Substitutions in a minibinder against a bacterial hydrolase

The target was L-2-amino-thiazoline-4-carboxylic acid hydrolase from Desulfobacterales.

Target sequence: MEQAIPIEECAKQRLQVLVYAFTLFTKNLMEEGVDREKVKRASDKVWTIMGGLAAEQMKPLFGESITIASLEQVGAIAEQVHGIEVKRETSESGIRTEFIECPWQKATTELNVPKDWRFCATGHVAFTETLFKGLNPKSSYKLTKAMPDGDQICEGITSV

Starting binder sequence: SALLAYLVWQAKEIVKAEIDGKVRVFFFLYDGEGRATVYAAEVSPDGVIGDEFSEVELPAEPSDDYDELVRRAHALVEEQQ

Computed backbone of the complex, before any changes:
Amino acid sequence: MEQAIPIEECAKQRLQVLVYAFTLFTKNLMEEGVDREKVKRASDKVWTIMGGLAAEQMKPLFGESITIASLEQVGAIAEQVHGIEVKRETSESGIRTEFIECPWQKATTELNVPKDWRFCATGHVAFTETLFKGLNPKSSYKLTKAMPDGDQICEGITSV
Amino acid sequence: SALLAYLVWQAKEIVKAEIDGKVRVFFFLYDGEGRATVYAAEVSPDGVIGDEFSEVELPAEPSDDYDELVRRAHALVEEQQ
Repeated sequence: MEQAIPIEECAKQRLQVLVYAFTLFTKNLMEEGVDREKVKRASDKVWTIMGGLAAEQMKPLFGESITIASLEQVGAIAEQVHGIEVKRETSESGIRTEFIECPWQKATTELNVPKDWRFCATGHVAFTETLFKGLNPKSSYKLTKAMPDGDQICEGITSV
Repeated sequence: SALLAYLVWQAKEIVKAEIDGKVRVFFFLYDGEGRATVYAAEVSPDGVIGDEFSEVELPAEPSDDYDELVRRAHALVEEQQ
């Protein structure tokens, strides 16, 4: 069976298929005339729910006393699963994360999604804040740069 | 880190335990035939999961007593050192 796709490549292709499907679904809803604010709220709700599920999955690893260093590791796990490449700086007071490659942003560009129909930045915040708050209610997360807004990278700031 | 991300989502059960002064997280993957593969990593005082994973196998089922399974997995991990 020499023709099997390596596991890593198969995982990458599966991610791309699902990212494209989600991106096309929201684009097509907009093309069908569904109200923009309803589509945006539905998209953000997807990512809020996904963030909550991720938090529940990670609770057994990190327990009751999660630190800024542990939140860094939580973020790294989530980025690995979503195919996102990052660089990060961590200190006692917070984490600065540069999101260099994001399949979600790439899909909106490749599929010619109009700028006003791109919800990946708010979805990203919904997922990440829900995940981090689920593990440490005192945490906060904000996106200070976004590729959909014309920046070279997305940039997020995590604090406790 | 790719292994940790895989285990977070694929392990049937994840147990963090302190045994003999060492804190480890144990990831249980069952073969459906009465055996488990267990991956174990040390956890730092800061709560960070280490990069070095031990891998052991033992007879186990998902319904077994996890306190006992963890002690047996710990013993096997210590034997590898």

All structures and binding outcomes described here were computed, and none was measured.

The first mutant made the binder substitutions Ala2Glu and Leu4Lys in the first helix, where Ala2 grazed target Gln80 and Leu4 packed against target Gln73 and Ile77. The pair was a predicted setback, so the starting design remained the parent sequence, the best so far and the base for the next mutant. The mutant could not be placed reliably on the target, perhaps because charged lysine suited the nonpolar Ile77 poorly.

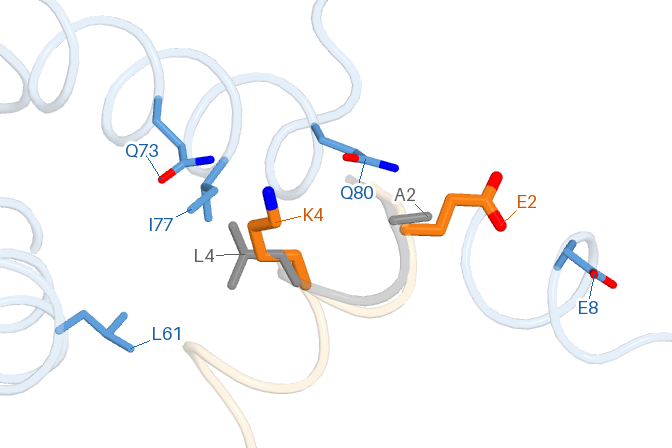
Leu4Lys and Ala2Glu near target Glu8, Leu61, Gln73, Ile77 and Gln80, with old side chains gray, new ones orange and target residues blue. In every panel, a dashed line is a polar contact in that particular model; the text follows the consensus of the predictions, so the two can differ.

Lys16Tyr and Val25Thr changed the first and second strands. Lys16 had hydrogen-bonded to the backbone of target Leu61, while Val25 had no steady contact. This mutant outperformed the parent sequence in predicted binding, and both substitutions were kept. Tyr16 lay against target Phe62 and Gly63, while Thr25 packed against Leu61 and bonded to its backbone. Adding ring packing while still satisfying that backbone may have outweighed two losses: binder Asp46's bond to target Ser70 and binder Ile49's packing against target Gln73.

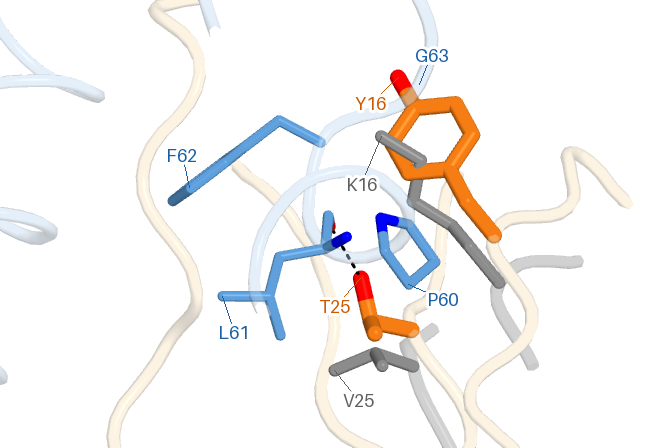
Lys16Tyr and Val25Thr with target Pro60, Leu61, Phe62 and Gly63.

Next came Ala2Ser, at the edge of target Gln80, and Tyr16Arg, replacing the ring on target Phe62 and Gly63. The result was modelled as a much looser binder than the parent sequence. Ser2 still grazed Gln80. Arg16 touched Phe62 and bonded to the target backbone at Leu61 and Phe62, and binder Asp46 regained its bond to target Ser70. The extra hydrogen bonds apparently could not replace the ring's fit.

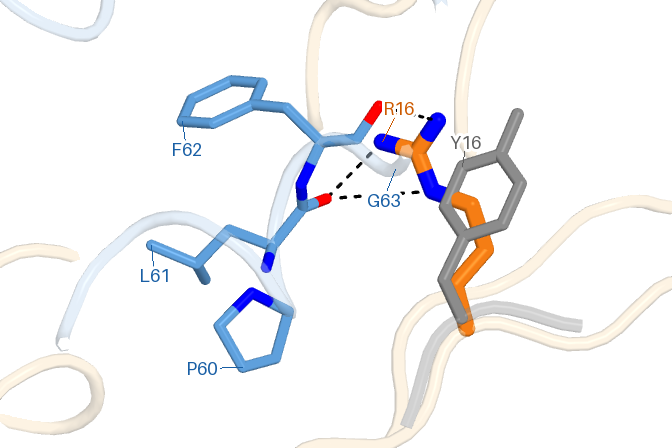
Tyr16Arg with target Pro60, Leu61, Phe62 and Gly63.

Ser1Tyr and Leu4Tyr replaced a terminal serine that brushed target Gln80 and the leucine on target Gln73 and Ile77. Versus the parent sequence, this mutant was predicted to be far weaker. No dependable complex emerged, possibly because tyrosine was too bulky for the leucine's site.

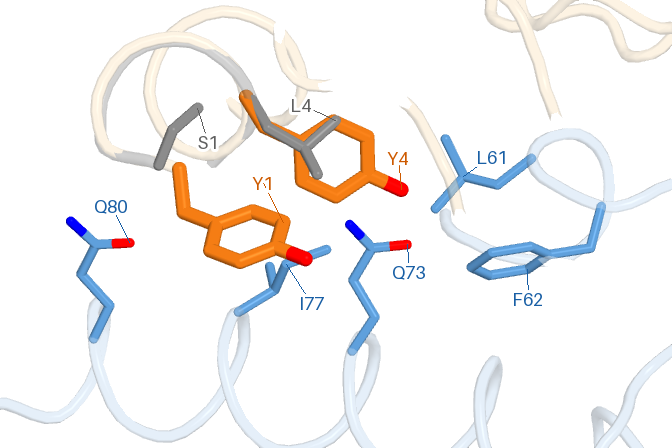
Leu4Tyr and Ser1Tyr, overlaid on the parent's pose, near target Gln73, Ile77 and Gln80.

Leu4Pro changed the same leucine, alongside Ile49Phe in a loop, where isoleucine contacted target Leu61 and Phe62 and bonded through its backbone to target Gln73. The combination was likely a large setback. Its position on the target was uncertain. Proline could have distorted the helix, or phenylalanine crowded the loop's contact.

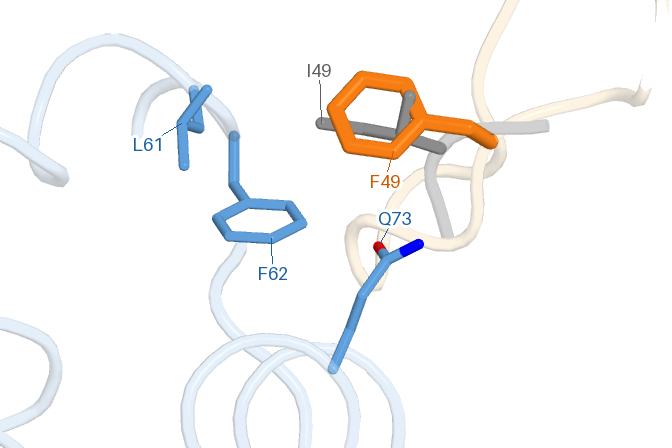
Ile49Phe, overlaid on the parent's pose, with target Leu61, Phe62 and Gln73.

Ala2Glu returned with Ala5Val. Both helix alanines had only brushed target Gln80, with Ala5 also grazing target Ile77. Computed binding surpassed that of the parent sequence, and both substitutions were carried forward. Glu2 remained peripheral, whereas Val5 packed against Ile77 and Gln80. Valine's extra methyl groups plausibly filled a gap, although neither substitution was tested alone.

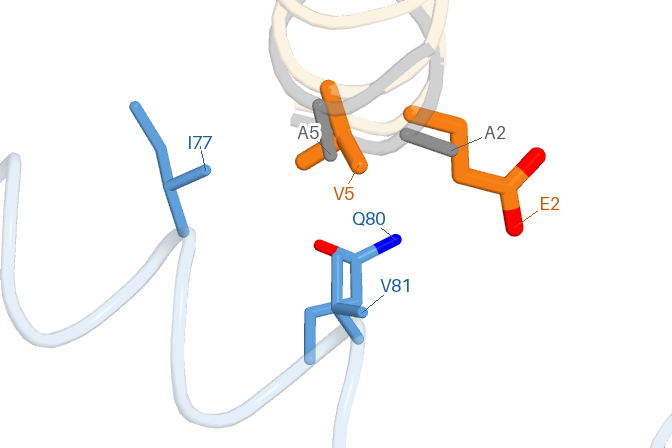
Ala5Val and Ala2Glu with target Ile77, Gln80 and Val81.

Leu4Ala shortened the side chain on target Gln73 and Ile77, and Asp46Glu lengthened a loop residue whose backbone bonded to target Thr67. The resulting binder was expected to hold far more loosely than the parent sequence. It had no reliable placement, and alanine may have been too small to replace leucine's packing.

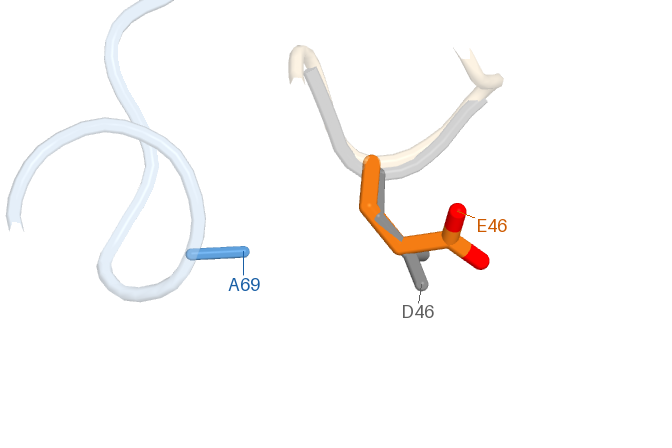
Asp46Glu with target Ala69.

Trp9Leu replaced a helix residue spanning target Ala54, Gln57 and Val81, while Thr25Ile replaced the threonine bonded to target Leu61. Against the parent sequence, this was predicted to be a much weaker binder. Its contacts could not be established, but leucine lacks tryptophan's broad face and isoleucine lacks threonine's hydroxyl, so either could have mattered.

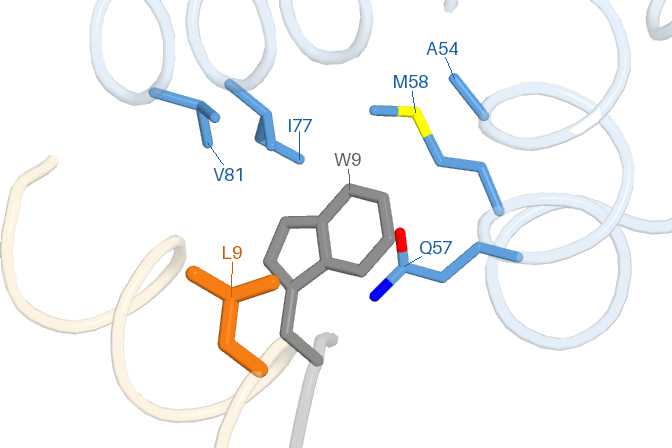
Trp9Leu with target Ala54, Gln57, Met58, Ile77 and Val81.

Trp9Ser removed the same tryptophan, and Tyr16Arg removed a ring that by then rested on target Leu61, Phe62 and Gly63. Together they were a major predicted setback. Ser9 only skimmed target Gln57, while Arg16 contacted Phe62 and bonded to its backbone. Binder Leu4 lost its packing against target Gln73, and binder Gly47 its bond to target Ser70. Binder Asp46 gained contact with target Ala69, but binder Glu2 approached the like-charged target Glu8. Losing both rings seemed to unsettle the wider interface.

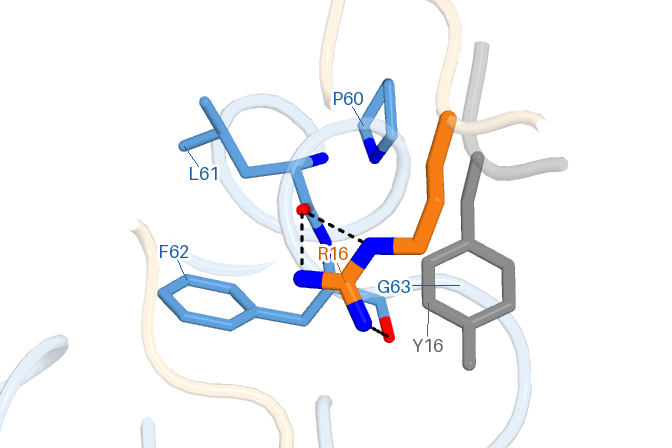
Tyr16Arg beside target Pro60, Leu61, Phe62 and Gly63.

Tyr16Phe removed that ring's hydroxyl, and Thr25Asn put an amide in place of the threonine on target Leu61. Modelled binding fell far below that of the parent sequence. Phe16 kept target Phe62 and Gly63 but not Leu61, while Asn25 retained threonine's bond and packing. So small a change in contacts did not explain the drop.

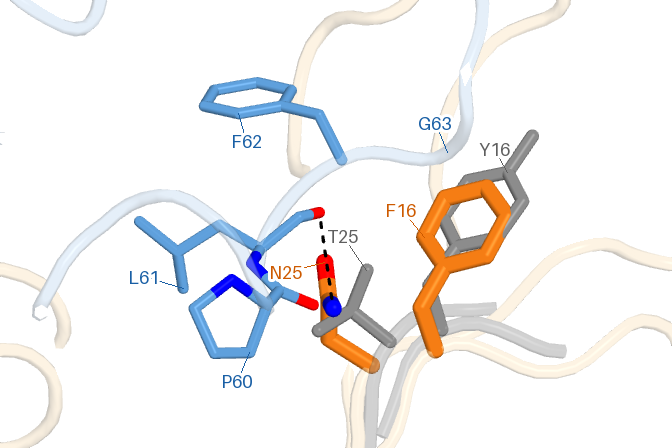
Tyr16Phe and Thr25Asn with target Pro60, Leu61, Phe62 and Gly63.

Phe27Trp enlarged a second-strand ring on target Leu61, and Gly47Lys replaced the loop glycine whose backbone bonded to target Ser70. The computed result was a much looser binder than the parent sequence. No trustworthy arrangement was found. Tryptophan may have overfilled its site, or the loop may have needed glycine's flexibility.

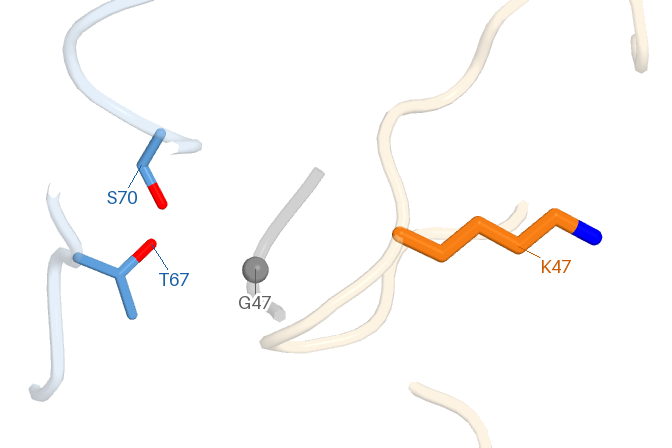
Gly47Lys, overlaid on the parent's pose, with target Thr67 and Ser70.

Ser1Ala and Val5Ile altered the serine grazing target Gln80 and the valine against target Ile77 and Gln80. Compared with the parent sequence, this mutant was predicted to be weaker. Both positions kept their contacts, but binder Trp9 lost target Val81, suggesting that the larger isoleucine nudged its helix neighbour aside.

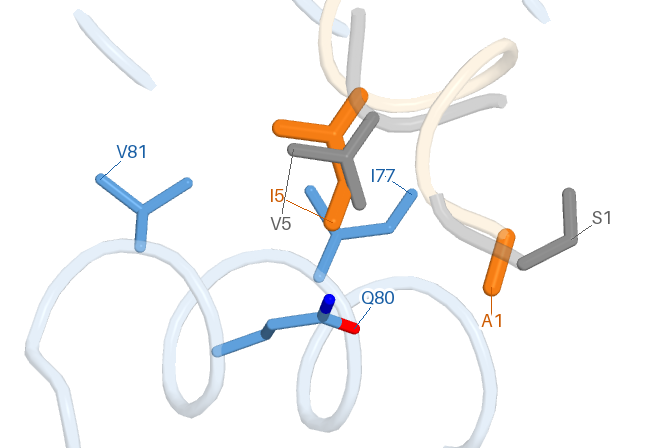
Val5Ile and Ser1Ala with target Ile77, Gln80 and Val81.

Phe27Ala removed the ring on target Leu61, and Asp46Glu again changed the residue bonded to target Thr67. This was likely a large step backward. The binding geometry was unresolved. A cavity beside Leu61 was one possible cause, though glutamate could also have contributed.

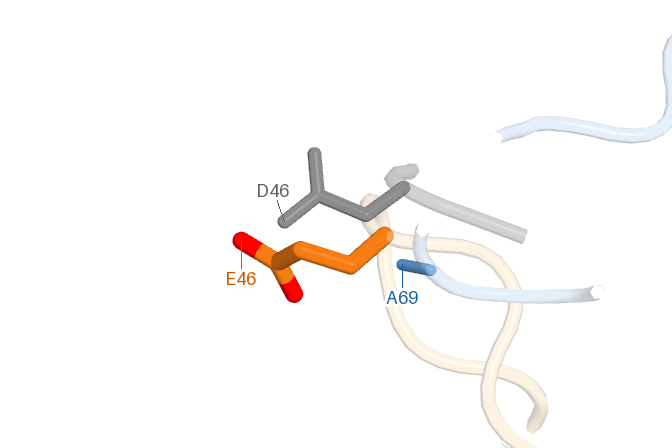
Asp46Glu, overlaid on the parent's pose, with target Ala69.

Val15Arg changed a first-strand residue that skimmed target Pro60, and Ile49Thr changed the side chain on target Leu61 and Phe62. The mutant greatly underperformed the parent sequence in predicted binding. It could not be positioned with confidence, and polar threonine may have been a poor partner for those nonpolar residues.

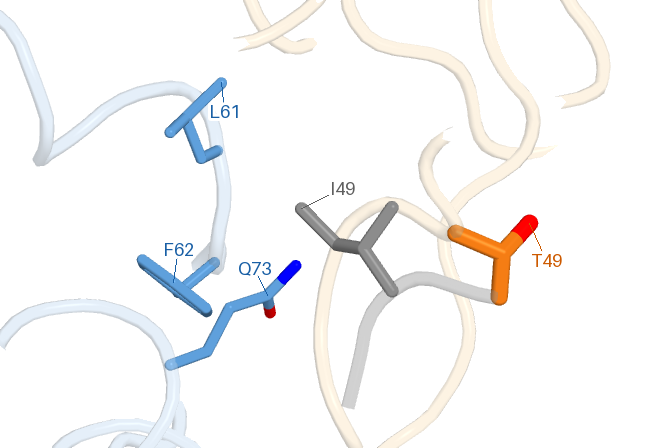
Ile49Thr with target Leu61, Phe62 and Gln73.

Val5Ser replaced the valine on target Ile77 and Gln80, and Ile14Phe replaced a first-strand residue on target Pro60 and Leu61. The resulting binder was modelled as far looser than the parent sequence. Ser5 only brushed target Ile77, Gln80 and Val81, while Phe14 kept Leu61 but traded Pro60 for target Gln57. Either could have cost close nonpolar packing.

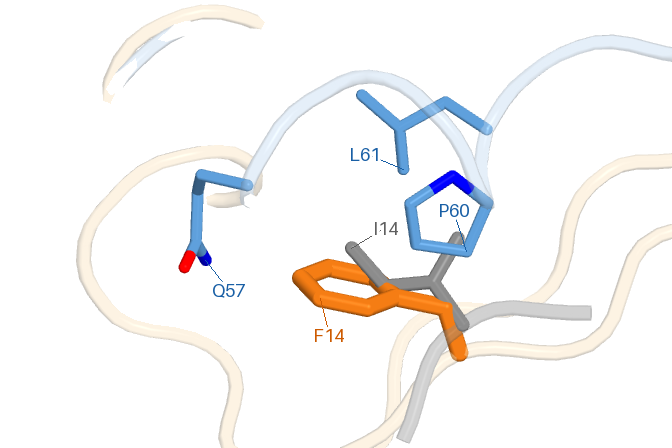
Ile14Phe with target Gln57, Pro60 and Leu61.

Tyr16His and Phe27Trp exchanged two rings that touched target Leu61, the tyrosine also covering target Phe62 and Gly63. Versus the parent sequence, this mutant was expected to bind much more weakly. Its placement was uncertain, but the result hinted that ring size and polarity mattered beyond aromatic character alone.

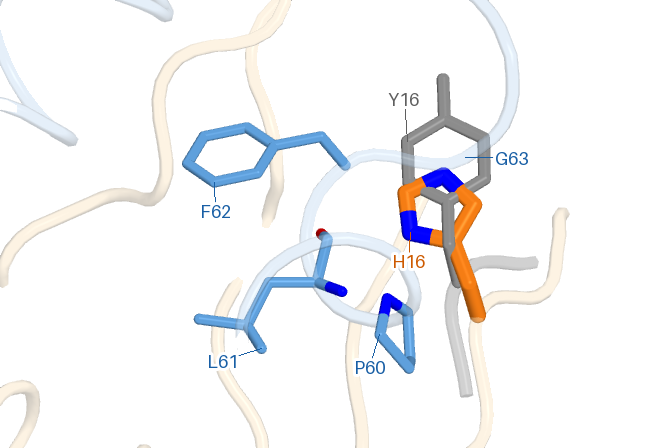
Tyr16His with target Pro60, Leu61, Phe62 and Gly63.

Ile49Val trimmed the loop residue on target Leu61 and Phe62, and Leu58Phe changed a fourth-strand residue with no steady target contact. The pair was a predicted improvement and was kept. Val49 preserved the packing and the backbone bond to target Gln73, while binder Phe58 still had no steady contact. The contacts therefore left the gain unexplained.

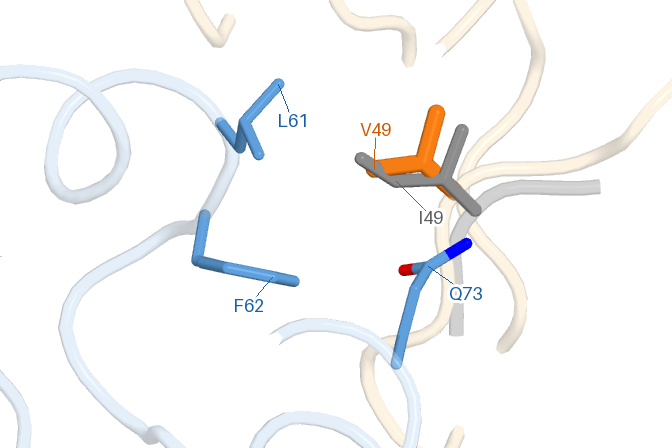
Ile49Val with target Leu61, Phe62 and Gln73.

The best design combined Ala2Glu, Ala5Val, Lys16Tyr, Val25Thr, Ile49Val and Leu58Phe. It had a confidently modelled interface and was predicted to bind far better than the starting design.

Final binder sequence: SELLVYLVWQAKEIVYAEIDGKVRTFFFLYDGEGRATVYAAEVSPDGVVGDEFSEVEFPAEPSDDYDELVRRAHALVEEQQ

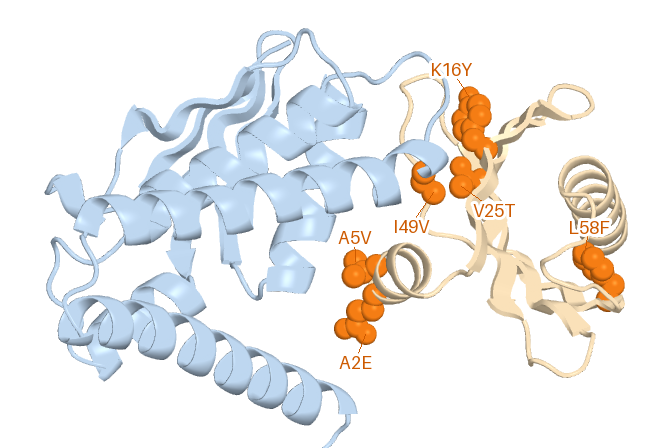
The final complex, with the target pale blue, the binder pale orange and side chains that differ from the start as orange spheres.

The predictions favored a binder that surrounded target Leu61 and its neighbours with closely fitted side chains: aliphatic Ile14 and Val49, aromatic Tyr16 and Phe27, and the small hydrogen-bonding Thr25. On the binder's first helix, they favored leucine at position 4 and valine at 5 against target Ile77, with tryptophan at 9 across target Ala54, Gln57 and Val81. The backbones of binder Val8, Asp46, Gly47 and Val49 added hydrogen bonds to target Gln57, Thr67, Ser70 and Gln73, respectively.

The predictions disfavored mutants that replaced binder Leu4 or Tyr16, shrank Trp9, resized Phe27, enlarged Ile14, Thr25, Asp46 or Gly47, or put polar or oversized side chains at positions 5 and 49. Because substitutions always came in pairs, each single-position preference remained an inference.